Antibody side chains at the surface of a bacterial response regulator

An aspartate projects from a helix of the target, a response regulator from a Bacteroidota bacterium, and both chains of the starting antibody Fv reach toward it. Every structure and outcome described here is a computed prediction, and no affinity has been measured.

Target sequence: MKIMIVDDNAGMREMIRDIACRTSDEVVECSDGGTAVTEFGRFRPDTVLMDIEMKGMDGFTAAGHITNIDPAARIIFVTSHNTSAFRTKAKLLHVTGFVCKDRLSDLLTLLERTPSSTPSSEEERS

Starting antibody: VH: QVQLQESGPGLVEPSGTLSLTCAVSGGSMSLFFAYTWVRQTPGTGLEWIGEITLSGKANYNPSLKSRVTISVDKSKNQFSLKLSSVIAADTAAYYCARGYLRTKRIKYWGQGTLVTVSS VL: DIQMTQSPSSLSASVGDRVSITCRASQNINNELNWYQQKPGKAPKLLINAASRLDSGVPSRVSGSGSGTDFTLTISSLQSEDFATYYCQQIYSNSLTFGQGTKVEIK

Predicted starting complex, target first:
């Protein structure tokens, strides 16, 4: 699976990668929204894991740009703040999901519904 | 800060059972991790014994599988190792560790504890 | 079962030297290999995940490369704190086999 992780905190990107990604996944990490928009067109990820609160371009703005590039893009917000305003704005963008950083287990459920772009080697493990 | 600490008897009689517990502090156990046992001798280096997840799924080194059981107790924030029918070759330093289940990064380790199988 | 063979078993080098340690898998393991450093009396420390992913806090003079069956750990400019034993570990199967280790001694 091809996964893009966007968060301006390197430690948080590392944790999200370790929780959400397999060693067989192709992963691109971005530290800001502007880079995420640029890399989306080149990488064409199956799923984007997007922080909301970032310096420069925030996650809502970046998701809007990505959705303009690909209206079928699968975007999951991963944020420290679970406010009704954020959830409402996420729904308006028709993103795939919204996950709080204190409940990262919810990512596993959302990621299991993503189509694989290549056969996974994990099927060979007993 | 997550910390792991091994405990248990440092001396085990031949044919007996080696029994160790790893206490996890500074964070709760979760489904994201594999809780791991590794042992080491100067002659054999590091040897992976096995791992367990909170779902109860365990994987063991095939050479030890008939003698090893790893268990987890979330309510005590602990996991354990039992190795039965021990022999002198089971004398080693035993480490508990926590790795990420998906990436297999084993980042957090205990200090290790020496267990001697005395004749 | 997947066997991991490290070479050399030991080496001696001076501060500032470039050193390389190799690890060979008995079958194709893609990029699914970790590297660890262990100093005397200490637990292993993860250096590299998935052949080339440097762990946080590891100095940039440490790097990993390779795929398939042949992997290399390189220290571009050896420092006194790099005296240790280095282990590779395959993470491809559900039995996570270590190599036998390479001892790096500083002259």
């Amino acid at each position: 699976m091809k996964i893009m992780i966007v968060d301006d905190n390197a430690g948080m990107r590392e944790m999200i990668r370790d929780i959400a990604c397999r060693t067989s996944d192709e992963v691109v990490e971005c530290s800001d929204g502007g880079t995420a928009v640029t890399e989306f067109g080149r990488f064409r990820p199956d799923t984007v894991l997007m922080d909301i609160e970032m310096k420069g371009m925030d996650g809502f703005t970046a998701a809007g740009h990505i959705t303009n590039i690909d209206p079928a893009a699968r975007i999951i917000f991963v944020t420290s703040h679970n406010t009704s305003a954020f959830r409402t704005k996420a729904k308006l963008l028709h993103v795939t999901g919204f996950v709080c950083k204190d409940r990262l287990s919810d990512l596993l459920t959302l990621l299991e519904r993503t189509p694989s772009s290549t056969p996974s080697s994990e099927e060979e493990r007993s | 800060q997550v910390q792991l600490q091994e405990s248990g008897p440092g001396l085990v009689e031949p044919s007996g059972t080696l029994s160790l517990t790893c206490a996890v502090s500074g964070g709760s156990m979760s489904l994201f991790f594999a809780y791991t046992w590794v042992r080491q001798t100067p002659g054999t280096g590091l040897e992976w014994i096995g791992e367990i997840t909170l779902s109860g799924k365990a994987n063991y080194n095939p050479s030890l599988k008939s003698r090893v059981t790893i268990s987890v107790d979330k309510s005590k924030n602990q996991f354990s190792l039992k190795l039965s029918s021990v022999i002198a070759a089971d004398t080693a330093a035993y480490y508990c560790a926590r790795g990420y289940l998906r990436t297999k990064r084993i980042k957090y380790w205990g200090q290790g504890t020496l267990v001697t199988v005395s004749s | 079962d997947i066997q991991m063979t490290q070479s050399p078993s030991s080496l001696s080098a001076s501060v500032g030297d470039r050193v390389s340690i190799t690890c060979r898998a008995s079958q194709n393991i893609n990029n699914e290999l970790n590297w660890y450093q262990q100093k005397p009396g200490k637990a292993p420390k993860l250096l590299i995940n998935a052949a080339s992913r440097l762990d946080s806090g590891v100095p940039s003079r440490v790097s990993g490369s390779g795929s398939g069956t042949d992997f290399t750990l390189t220290i571009s400019s050896l420092q006194s704190e790099d005296f240790a034993t280095y282990y590779c570990q395959q993470i491809y199967s559900n039995s996570l086999t270590f190599g036998q280790g390479t001892k790096v001694e500083i002259k």

Residues marked heavy or light belong to the antibody, numbered sequentially along each chain. The aspartate is target Asp18, initially surrounded by heavy Tyr100, Thr103 and Arg105 of CDR-H3 and light Arg53 of CDR-L2. Nearby, target Ile19, Leu104 and Leu108 offer nonpolar surface. Each mutant is made from, and compared with, the best design so far, called the parent sequence.

Mutant 1 is heavy Y100F + light E32D. Heavy Tyr100 rests on target Asp18, while light Glu32 in CDR-L1 hydrogen-bonds to target Thr23. The pair underperforms in silico and is dropped. No reliable bound arrangement emerges, so contacts cannot explain the result, and neither swap can be singled out.

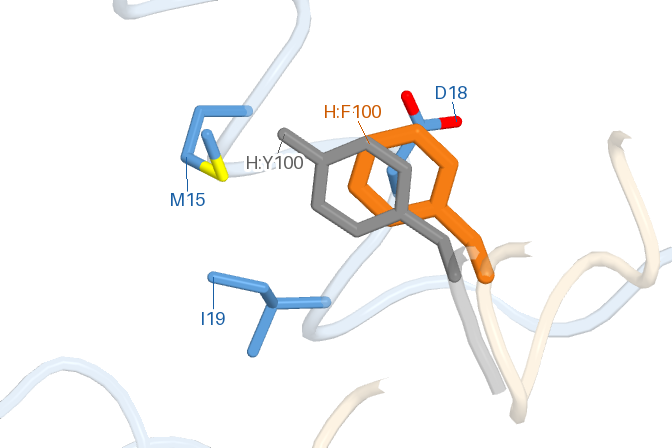
Heavy Y100F near target Met15, Asp18 and Ile19, with the old side chain gray, the new one orange and target residues blue. Throughout, dashed lines are the polar contacts of just the one model drawn; the text counts only contacts that most of the models share.

Mutant 2 combines heavy L31I + Y100F + T103N. Heavy Leu31 in CDR-H1 has no lasting contact, whereas heavy Tyr100 touches target Asp18 and heavy Thr103 hydrogen-bonds to it. This is expected to be a far stronger binder and becomes the parent sequence. The antibody shifts: heavy Phe100 covers target Met15, Asp18 and Ile19, heavy Asn103 keeps the hydrogen bond, and heavy Ile31 grazes target Ser105. Broader nonpolar packing may help, though no swap is isolated. Since Y100F is tolerated here, suspicion in mutant 1 moves toward the shortened light-chain acid.

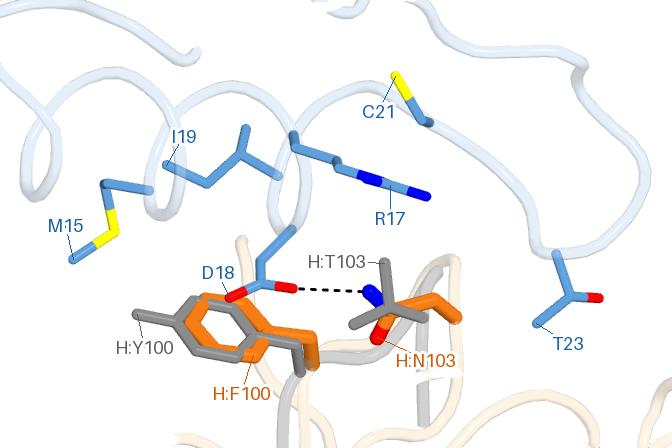
Heavy Y100F + T103N beside target Met15, Asp18 and Ile19.

Mutant 3, heavy F100N, replaces the ring lying across target Met15, Asp18 and Ile19 with a small amide. It underperforms by a wide margin in silico, leaving the parent sequence in place. Heavy Asn100 hydrogen-bonds to target Asp18 but reaches neither nonpolar neighbour, and light Glu32 loses target Thr23 as the antibody moves. An added polar bond apparently cannot replace the ring's packing.

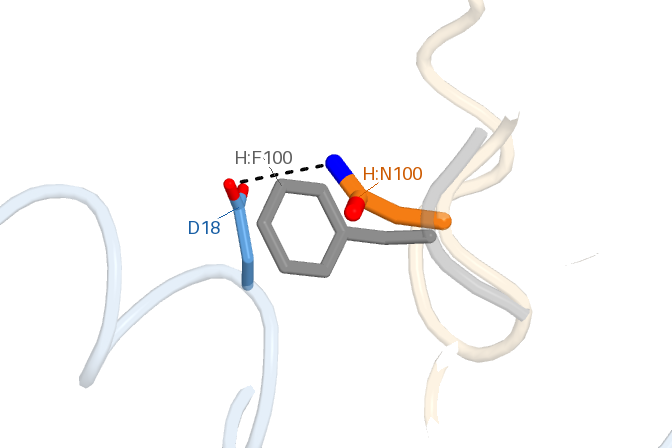
Heavy F100N at target Asp18, with the old binder laid onto the new pose.

Mutant 4, heavy F32Y, adds a hydroxyl to the CDR-H1 ring that sits against target Ile19, Leu104, Ser105 and Leu108. A weaker binder is expected, and the swap is not kept. The tyrosine hydrogen-bonds to the backbone of target Ser105 and leaves target Leu108. The hydroxyl probably costs more to accommodate in this largely nonpolar patch than its bond returns.

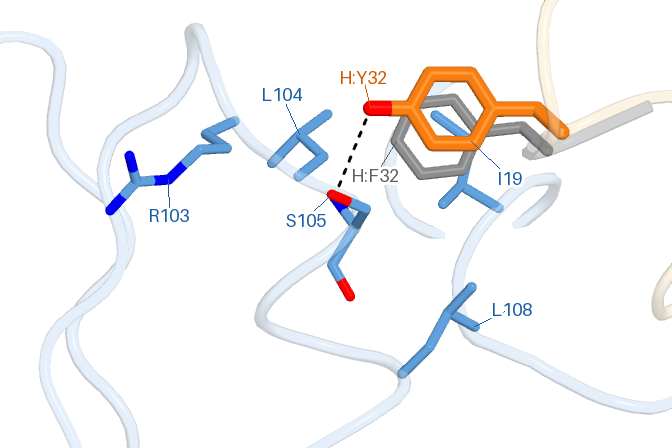
Heavy F32Y among target Ile19, Leu104, Ser105 and Leu108.

Mutant 5, heavy R105K, changes an arginine that forms a salt bridge with target Asp18. It outperforms the parent sequence in silico and replaces it. The lysine retains the bridge and also lies against the aspartate. In the shifted complex, light Arg53 trades target Asp18 for Glu29, light Ser56 hydrogen-bonds to target Glu14, and heavy Phe100 leaves target Met15. The slimmer cation may let this charged region settle more comfortably.

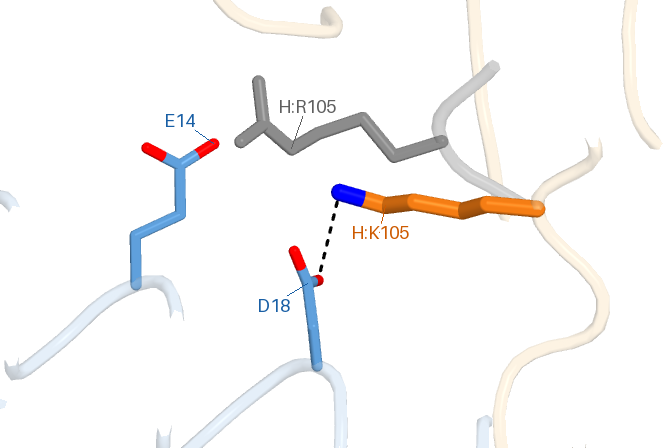
Heavy R105K with target Glu14 and Asp18.

Mutant 6 carries heavy F100N + light N49S + light A50H. Heavy Phe100 covers target Asp18 and Ile19. Light Ala50 in CDR-L2 sits against target Thr23, which light Asn49 in the framework only brushes. The mutant is expected to be a much weaker binder and is discarded. It yields no trustworthy complex to inspect. F100N was already costly alone, so the light-chain swaps cannot be judged.

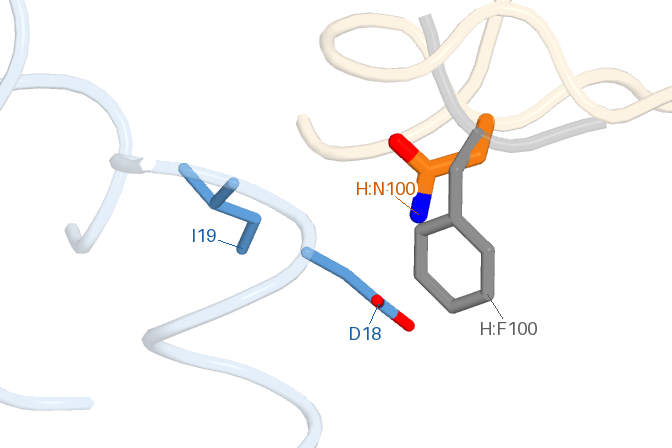
Heavy F100N beside target Asp18 and Ile19.

Mutant 7 is heavy K105Y + light N31L. The lysine pairs with target Asp18, and light Asn31 in CDR-L1 skims target Thr23. In silico it underperforms heavily, and neither swap is kept. Heavy Tyr105 hydrogen-bonds to the aspartate, heavy Lys107 takes up a salt bridge to it, and light Glu32 loses its hydrogen bond to target Thr23. Light Leu31 remains marginal, so removing the charge at heavy 105 is the likelier cause.

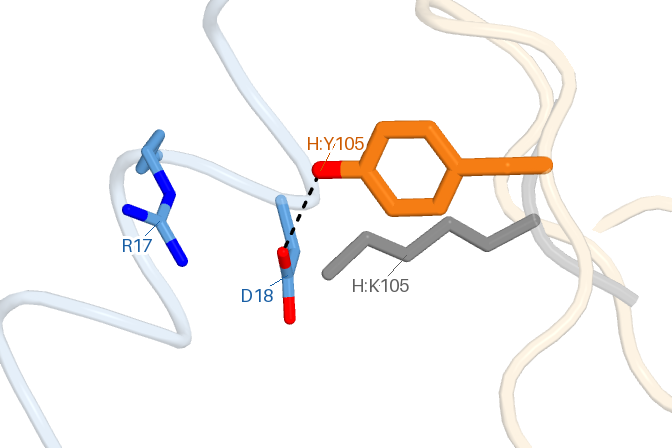
Heavy K105Y near target Arg17 and Asp18.

Mutant 8, heavy L101W + R102H, alters adjacent CDR-H3 residues. The leucine hardly reaches target Arg125. The arginine touches target Ala20, Arg22 and Leu108 and forms a salt bridge with target Glu112. A stronger binder is expected, and both swaps enter the parent sequence. The antibody shifts, placing heavy Trp101 on target Pro115, while heavy His102 contacts target Arg22 and Arg113 and hydrogen-bonds to the latter's backbone. Aromatic packing on proline, reduced repulsion from target Arg22, or both may outweigh the lost bridge.

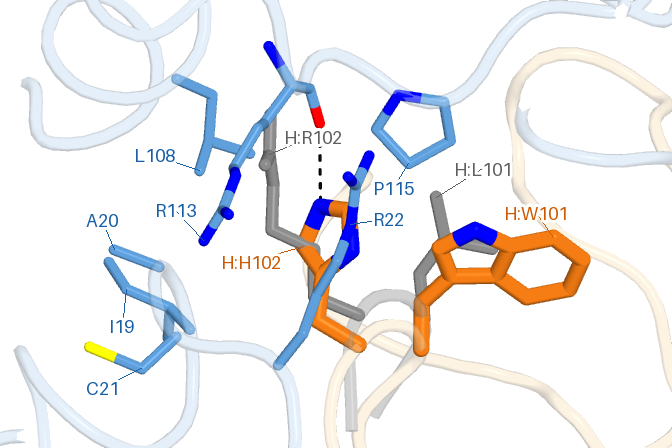
Heavy L101W + R102H with target Arg22, Arg113 and Pro115.

Mutant 9, heavy F32L, puts a branched aliphatic side chain where the ring meets target Ile19, Leu104, Ser105 and Leu108. It underperforms in silico, so phenylalanine stays. The leucine holds the other contacts but misses target Leu104. Hydrophobicity alone seems insufficient, and the ring's reach and flat shape probably matter too.

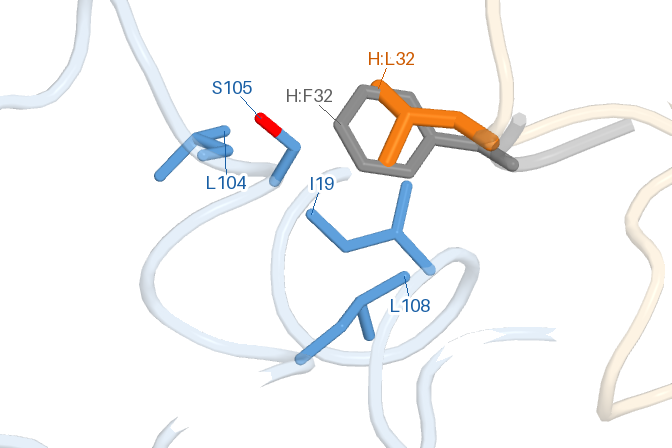
Heavy F32L among target Ile19, Leu104, Ser105 and Leu108.

Mutant 10 is heavy N103I + I106M. The asparagine hydrogen-bonds to target Asp18, while heavy Ile106 makes no consistent contact. Expected to be a weaker binder, it is set aside. Heavy Ile103 touches target Asp18, Arg22 and Thr23 without the hydrogen bond, and heavy Met106 stays disengaged. Covering a carboxylate while removing its polar partner is a plausible cost, although I106M could act indirectly.

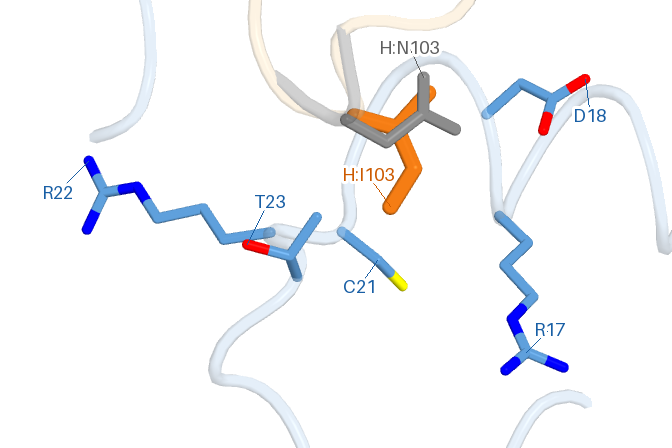
Heavy N103I beside target Asp18, Arg22 and Thr23.

Mutant 11 pairs heavy I31Q + light S93H. The isoleucine leans on target Ser105 and Leu108, and the CDR-L3 serine grazes target Ser126. The computed outcome is about level, and the parent sequence stands. Both new side chains make only glancing contacts, and heavy Phe32 loses target Leu108. That contact therefore seems dispensable here, and its loss alone is unlikely to explain mutant 4.

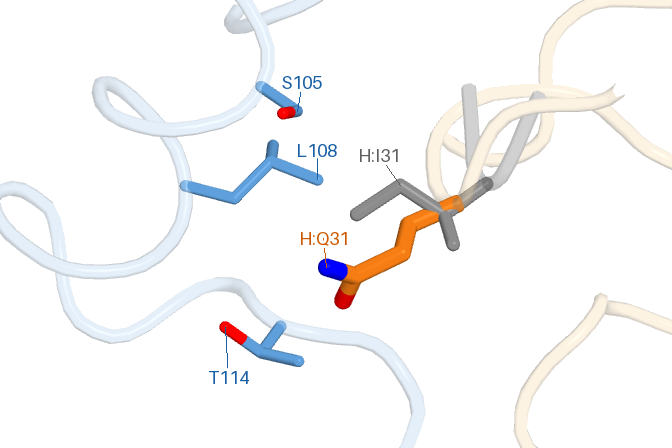
Heavy I31Q near target Ser105, Leu108 and Thr114.

Mutant 12, heavy K57H, changes a CDR-H2 lysine resting on target Ser116. It performs much like the parent sequence in silico and is not adopted. The histidine hydrogen-bonds to the backbone of target Ser116 and also touches Ser117. Such bonds to a loop may do little more than replace bonds to water.

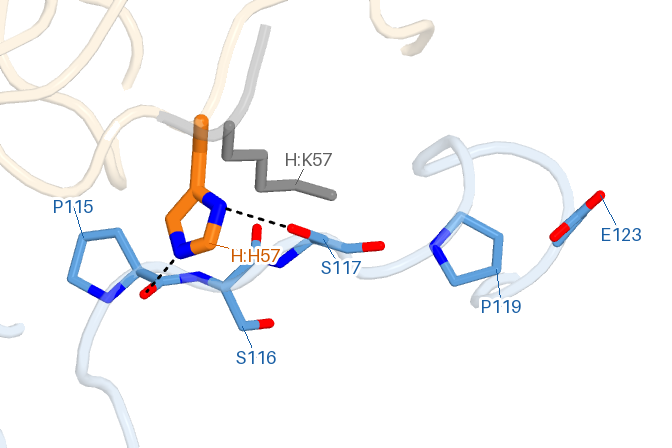
Heavy K57H with target Ser116 and Ser117.

Mutant 13 carries heavy S55K + heavy F100A + light N31L. Heavy Ser55 in CDR-H2 hydrogen-bonds to the backbone of target Pro115, heavy Phe100 covers target Asp18 and Ile19, and light Asn31 brushes target Thr23. A far weaker binder is expected, and all three swaps are dropped. Heavy Lys55 gives up the bond and touches target Ser117, heavy Ala100 loses target Ile19, and light Leu31 has no stable partner. Given mutant 3, the missing ring is the leading suspect.

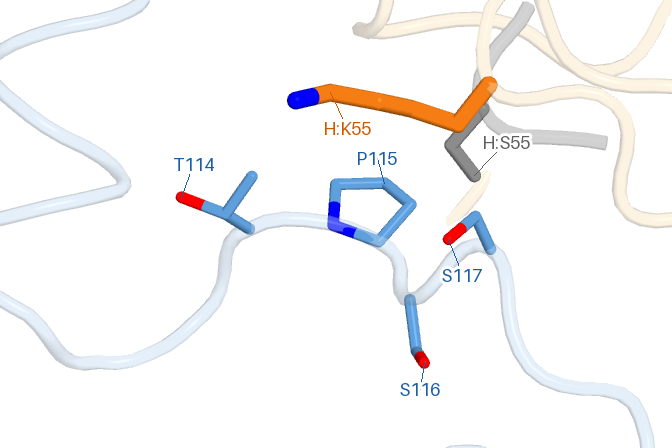
Heavy S55K beside target Pro115, Ser116 and Ser117.

Mutant 14 is heavy F32M + light R53G. The phenylalanine spans target Ile19, Leu104, Ser105 and Leu108, while the arginine bridges to target Glu29 and lies against the like-charged target Arg17. The combination underperforms in silico and goes no further. Heavy Met32 misses both target leucines, and light Gly53 makes no lasting contact. Lost packing, the lost salt bridge, or both could outweigh any relief from repulsion.

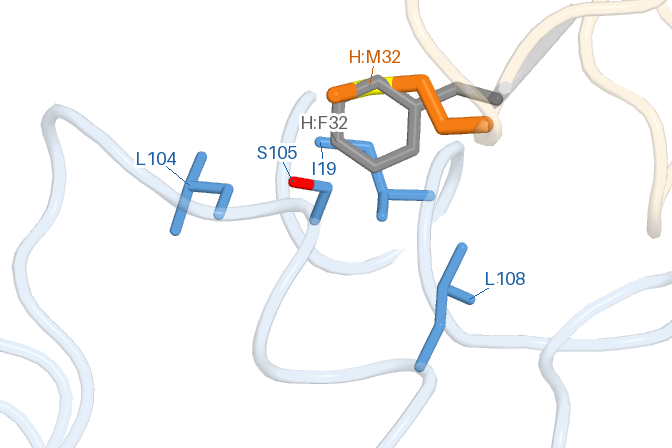
Heavy F32M among target Ile19, Leu104, Ser105 and Leu108.

Mutant 15 combines heavy K57T + F100Y + H102R. The lysine touches target Ser116, the phenylalanine target Asp18 and Ile19, and the histidine target Arg22 and Arg113. In silico it greatly underperforms the parent sequence, which is retained. Heavy Thr57 disengages, and heavy Tyr100 keeps the ring's contacts. Heavy Arg102 regains target Glu112 but sits beside target Arg22 again, and heavy Trp101 leaves target Pro115 as the antibody shifts. The restored charge and hydroxyl are both plausible liabilities.

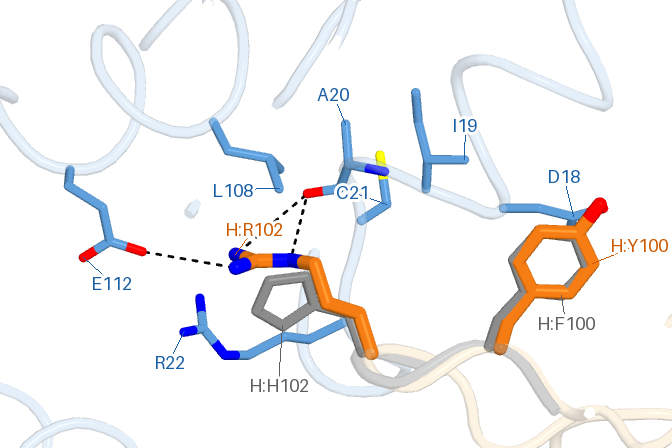
Heavy F100Y + H102R with target Asp18, Ile19, Arg22 and Glu112.

Mutant 16 is heavy S55R + K57T. Both old residues touch target Ser116, and the serine also hydrogen-bonds to the backbone of target Pro115. Binding is expected to be about unchanged, so the parent sequence remains. Heavy Arg55 rests on target Pro115, while heavy Thr57 bonds to the backbone of target Ser116 and touches Pro119. This loop appears to accept varied partners, which further points to F100A in mutant 13.

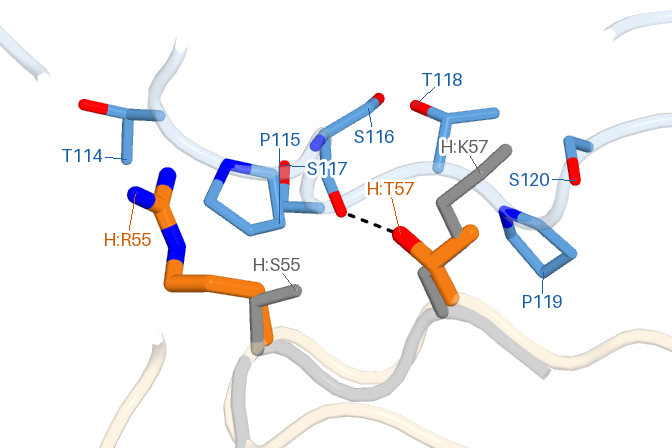
Heavy S55R + K57T near target Pro115, Ser116 and Pro119.

The best design overall is mutant 8, carrying heavy L31I + Y100F + L101W + R102H + T103N + R105K with an unchanged light chain. It is expected to be a far stronger binder than the starting antibody, and its interface is predicted with confidence.

Final antibody: VH: QVQLQESGPGLVEPSGTLSLTCAVSGGSMSIFFAYTWVRQTPGTGLEWIGEITLSGKANYNPSLKSRVTISVDKSKNQFSLKLSSVIAADTAAYYCARGFWHNKKIKYWGQGTLVTVSS VL: DIQMTQSPSSLSASVGDRVSITCRASQNINNELNWYQQKPGKAPKLLINAASRLDSGVPSRVSGSGSGTDFTLTISSLQSEDFATYYCQQIYSNSLTFGQGTKVEIK

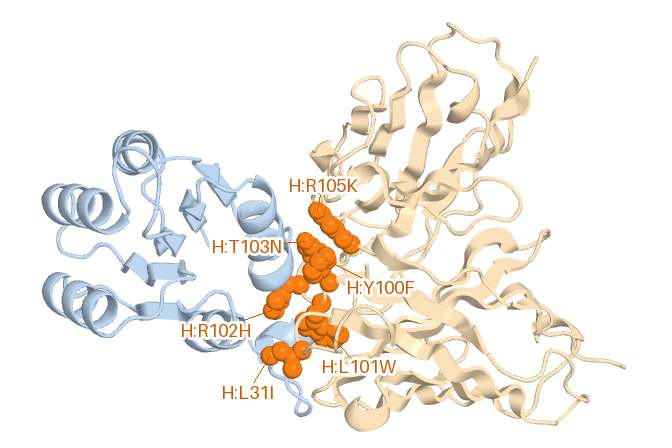
The whole final complex, with the target pale blue, the binder pale orange and side chains that differ from the start as orange spheres.

The predictions favor phenylalanine at heavy 100, over target Asp18 and Ile19, and at heavy 32, across target Ile19, Leu104 and Leu108. Around target Asp18 they favor lysine at heavy 105 and, less directly, a hydrogen-bond donor such as asparagine at heavy 103. Heavy Trp101 and His102 are favored as a pair, facing target Pro115, Arg113 and Arg22. Light Glu32 and Arg53 seem worth keeping for target Thr23 and Glu29, although neither is swapped alone, while heavy 31, 55 and 57 appear more permissive.

The predictions disfavor small side chains at heavy 100 and a hydroxylated or aliphatic one at heavy 32. Combined swaps also caution against arginine beside target Arg22 and against depriving target Asp18 of its partners at heavy 103 and 105. At this site, the favored designs keep their aromatic packing rather than trade it for an extra hydrogen bond.